# Fitting a nanobody to a UPF0102 protein

The surface this nanobody covered on UPF0102 protein FIV46_09890, from Alphaproteobacteria, included a helix, neighbouring strands and the acidic end of the chain. All structures and binding effects here were computed, with no experimental measurements.

Target, possibly a single domain: MGSRRRKKAYQKGVLAEIVAAAWLNLKGYRIRERRFKCSYGEIDLIAERGKTIIFVEVKARGTAQEAAEAIQRPQRQRISRAANWYIARHLPEADAAHFGYRFDSILLVPWRWPCHILDAWQEES

Starting nanobody: QVQLVESGGGLVQAGGSLTLSCVASGRTSSINIMGWFRQAPGKEREFVAAINLRRGNTNYADSVKGRFTISRDDAKNTVYLQMNSLKPEETAVYYCAASRLPIISEDEEEYDYWGQGTQVTVSS

Predicted structure:
């Protein structure tokens, strides 16, 4: 019984990422990675369009309010380190210099279209 | 090689203000991030603030948000840290740091170049 609930929650997470990836494809992005993992953290989706690489957090929640909640600082730092690690390992230095990098969120709420938020966690002074 | 030189440190009363400068020289085109760390006596060095030189976005430690402002002058290869409403616990050696990596990190291990440090003393 307990494993059924965990399995269902895992399947919902996988479906959310599939939907988000499809939404990005429709917007002209090419998916570079899904569920990228390294020793510093995990990134749900890594995608490319033109000279921009985006690192995407997929948030599937029951309400728009829950989905819009800010990514907490510890998670943002893990994602940032993982992103730097990805760039250093998967892009030659010459290519890396030609890309812009951005952190985005995709919010998935039942009965609503996916919401793609560009620059979702960037602090400004 | 990149060289970083801090200036602007000194003695200031609690509640006062101070501006630190960091001038980068050498192969500065390889630098994407410049920022500030600080080390108080007997403590580990900690992140203060950083700026992405390409995008202009910034990040601040929670303890300094709203009081410190990081800015840059690209023509002079200089980054500034404006420190307002200073507290005695902010007495520390302040270090300029720079990274070739394209994303701001609060982890000092991701910074390639370091200055010698400048002392800031906040009297109560």

Numbering is sequential along each chain, not by antibody convention. Initially, the binder's CDR3 loop lay along the target helix around N84, while CDR2 met target Y101, D119, Q122 and E123. Each trial was compared with the best design so far.

## The helix face and the CDR2 edge

The first trial combined R54Y and I103V, and predicted binding stayed about the same. The nanobody sat differently, however. Binder residue 54, previously without a steady partner, met target Y40, N84 and W85, while residue 103 left its site around target A83, I87 and F103 for E93 and A97. The starting design stayed.

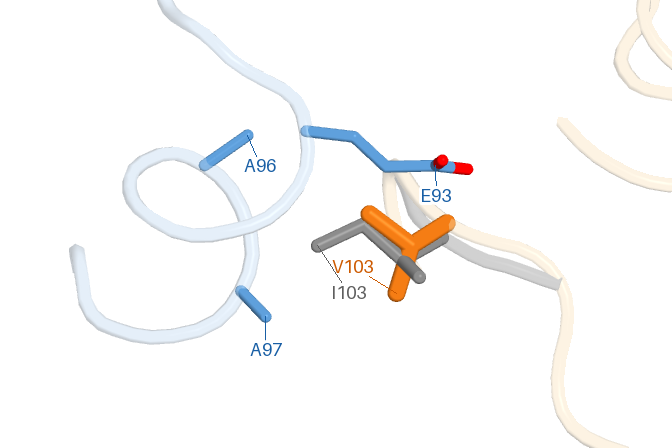
I103V near target E93, A96 and A97, with the old binder laid onto the new pose; close-ups show old side chains gray, new ones orange and target residues blue. Dashes in these pictures mark polar contacts in a single prediction; the text counts only contacts that most of the models share.

N57D was expected to be a far weaker binder. The asparagine had only brushed target Q122 and E123, and the variant could not be placed reliably. A negative charge beside that acidic stretch may have been repelled.

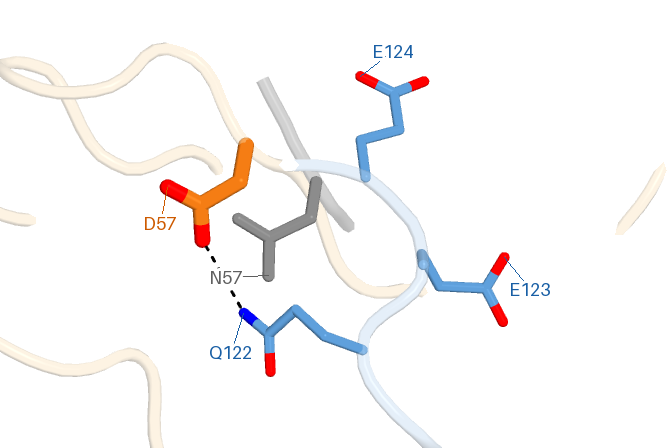
N57D beside target Q122, E123 and E124.

With T58G and I103Y together, predicted binding also fell sharply. Binder T58 had shared a backbone hydrogen bond with target E123, and I103 had filled a largely hydrophobic site. No dependable pose emerged. Glycine might have loosened CDR2, or tyrosine's hydroxyl might have been hard to bury.

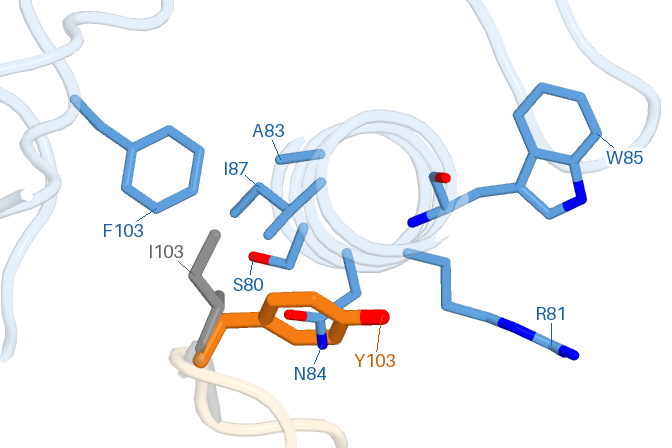
I103Y laid onto the earlier design's pose, near target A83, N84, I87 and F103.

N59Q gave what was expected to be a stronger binder, and was kept. The side chain merely traded a glancing contact with target E123 for one with Q77. Any benefit may have been indirect, since binder Y60 gained a backbone hydrogen bond to target R73.

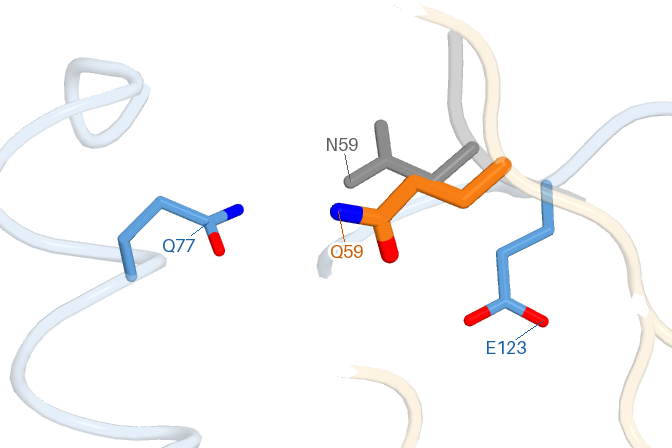
N59Q with target Q77 and E123.

Next came Q59T with I103F, a pair expected to strengthen binding further and carried forward. Binder T59 rested against target E124. The phenylalanine kept isoleucine's contacts with target F55, A83, N84 and F103, exchanging S80 and I87 for Y101 and E123. Binder N52 and R55 gained bonds to target E123, while binder Y60 and E106 lost theirs to R73. The ring plausibly suited its aromatic neighbours, though this trial could not separate the replacements.

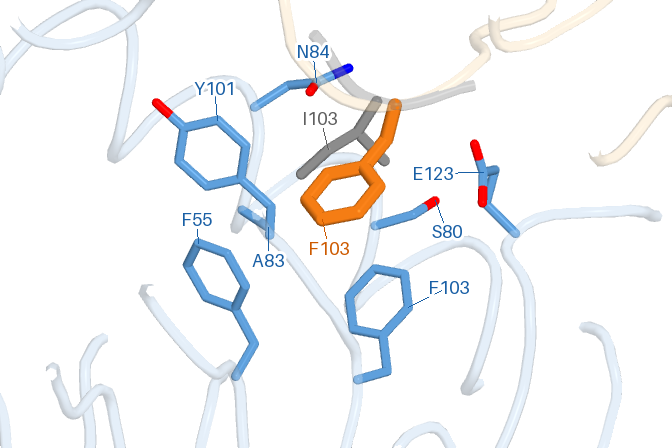
I103F among target F55, A83, N84, Y101, F103 and E123.

Combining N52H with T59N produced what was expected to be a much weaker binder. Binder N52 had hydrogen-bonded to target E123 and T59 had touched E124, but the variant had no trustworthy pose. Earlier designs had accommodated asparagine at 59, casting suspicion on the bulkier histidine without proving it responsible.

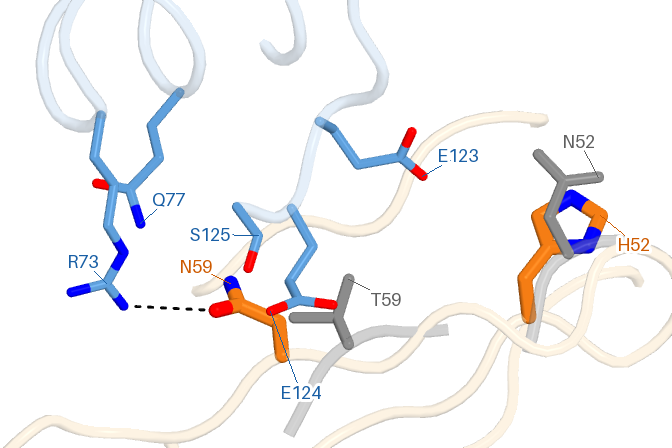
T59N and N52H with target R73, Q77, E123 and E124.

## Around target I87 and Y101

The L101P and P102V variant was expected to be a weaker binder. Valine retained the contacts with target I87 and Y101 and added a backbone hydrogen bond to N84. However, the new proline lacked leucine's reach to target A88, and binder R100 lost contact with target E93. Moving the rigid proline may have reshaped the loop.

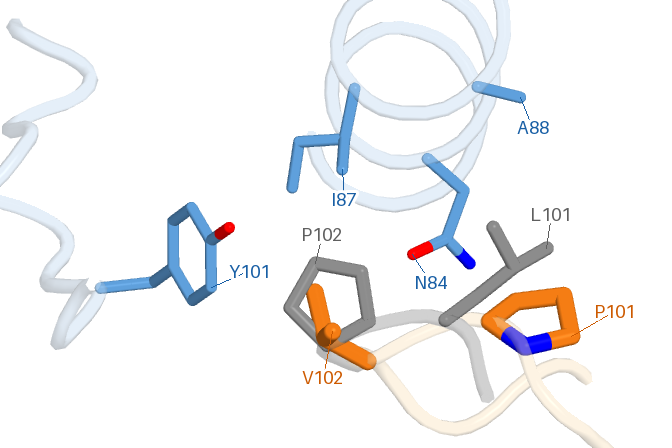
P102V and L101P near target N84, I87, A88 and Y101.

P102W alone also lowered predicted binding. Tryptophan reached beyond target I87 and Y101 to A96 and A97, and its backbone bonded to N84. Meanwhile, binder R55 lost its salt bridge to target D119, and binder R100 and L101 lost contact with target E93 and A88, respectively. Proline's compact shape apparently served its neighbours better.

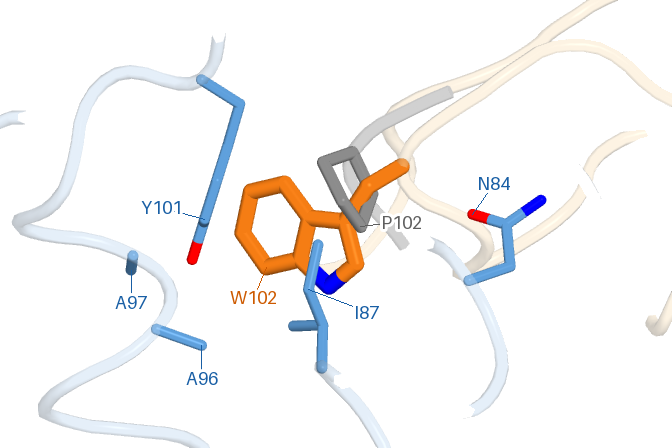
P102W against target N84, I87, A96, A97 and Y101.

Pairing N32M with S105N yielded an expected stronger binder, which became the best design so far. In CDR1, methionine settled against target A96 and Y101, where asparagine had made no lasting contact. Binder residue 105 went from grazing target N84 to resting against R81. Added nonpolar contact may have outweighed the lost salt bridges from binder R55 to target E123 and binder E110 to target R81, but neither replacement was tried alone.

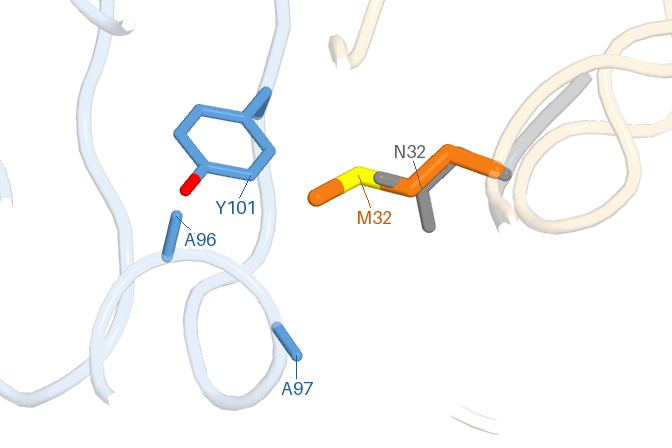
N32M beside target A96, A97 and Y101.

## The charged rim

L53T with E106S left expected binding essentially unchanged and was not kept. Binder residue 53 had no steady partner in either form. Serine gave up the salt bridge that binder E106 had regained with target R73, suggesting that this pairing contributed little.

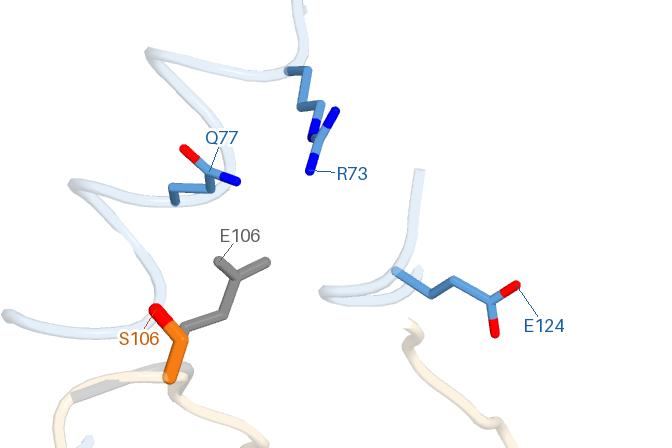
E106S near target R73, Q77 and E124.

A far weaker binder was expected from R100P plus I104F. Binder R100 had formed a salt bridge with target E93, while I104 had leaned on E123 and bonded to it through the backbone. The variant's position was too uncertain to interpret. Lost charge, a constrained backbone or a crowding ring could each have mattered.

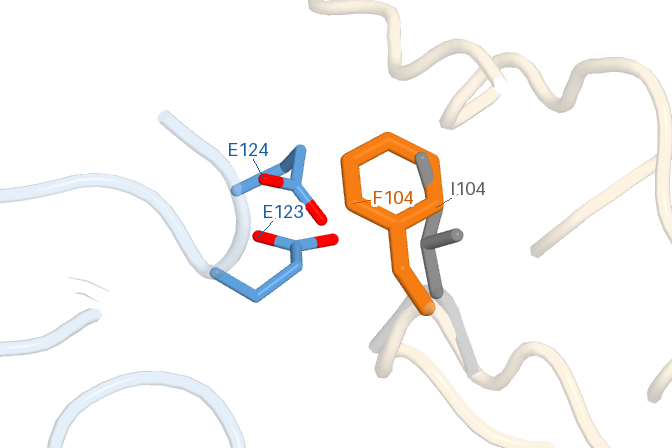
I104F laid onto the earlier design's pose, beside target E123 and E124.

When E106S was paired with E109Q, the design was expected to be neither a stronger nor a weaker binder, and was set aside. The bridge to target R73 disappeared again, binder residue 109 had no stable contact before or after, and binder R55 recovered its bridge to target E123.

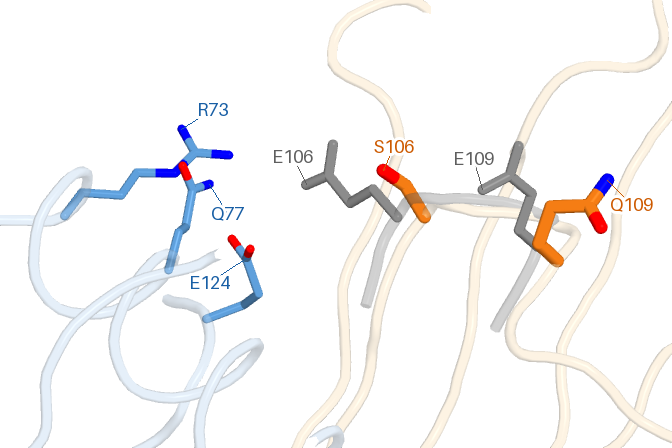
E106S and E109Q with target R73, Q77 and E124.

D107A likewise made little difference to predicted binding, so aspartate stayed. Alanine only skimmed target R81, where there had been a salt bridge. Such bridges often contribute little when water competes for both charges.

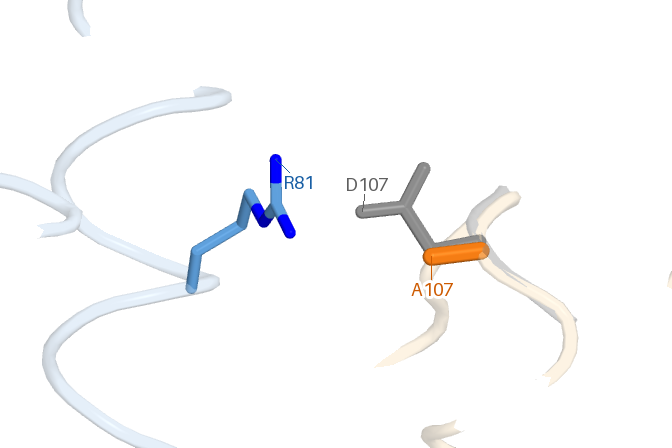
D107A beside target R81.

## The site between helix and strands

Reverting with F103I gave an expected much weaker binder. Isoleucine recovered target S80 and I87 but lost Y101 and E123. Despite new hydrogen bonds elsewhere, binder M32 lost its contacts and N52 lost its bond to target E123. This single replacement suggested that phenylalanine supported the surrounding interface as well as filling its own site.

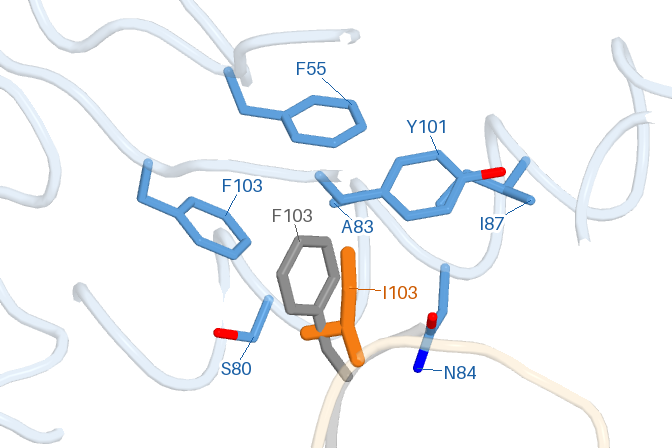
F103I among target F55, S80, A83, N84, I87 and F103.

P102S together with F103I was also expected to bind far more weakly. Binder P102 and F103 had both touched target Y101, and without them no reliable pose was found. F103I was already costly alone, so serine's share remained unclear.

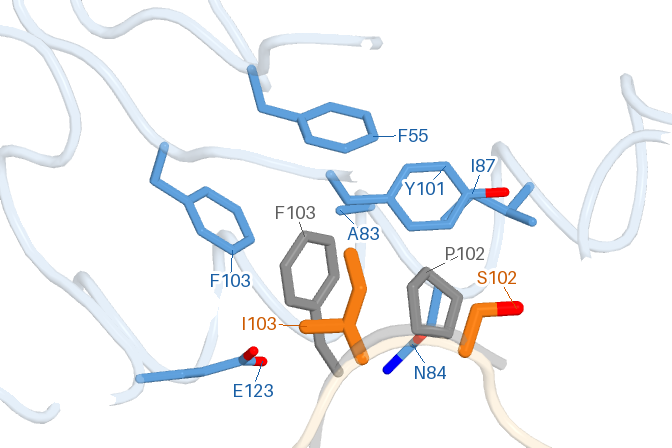
F103I and P102S near target F55, N84, I87, Y101 and F103.

## What this surface wants

The best design overall carried N32M, N59T, I103F and S105N. It had a confidently modelled interface and was expected to be a far stronger binder than the start.

Final nanobody: QVQLVESGGGLVQAGGSLTLSCVASGRTSSIMIMGWFRQAPGKEREFVAAINLRRGNTTYADSVKGRFTISRDDAKNTVYLQMNSLKPEETAVYYCAASRLPFINEDEEEYDYWGQGTQVTVSS

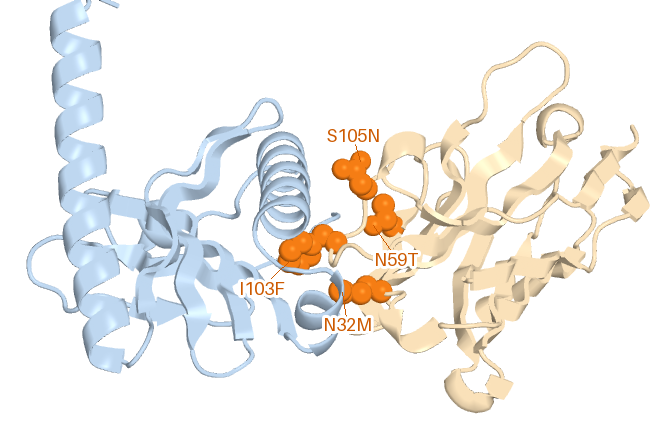
The final complex, with the target pale blue, the binder pale orange and side chains that differ from the start as orange spheres.

The predictions favored a nonpolar centre: phenylalanine at binder position 103 against target F55, Y101 and F103, and proline at 102 against target I87. Binder L101 and M32 extended this patch, although neither was tested alone.

Around it, the favored design kept binder N52 and N57 as neutral hydrogen-bond partners for target E123, I104 against that same residue, and R55 and R100 opposite target D119 and E93. The salt bridges from binder E106 and D107 appeared dispensable.

The predictions argued against aspartate at binder position 57, tryptophan at 102 and a return to isoleucine at 103, and gave no reason to add a contact that displaces its neighbours.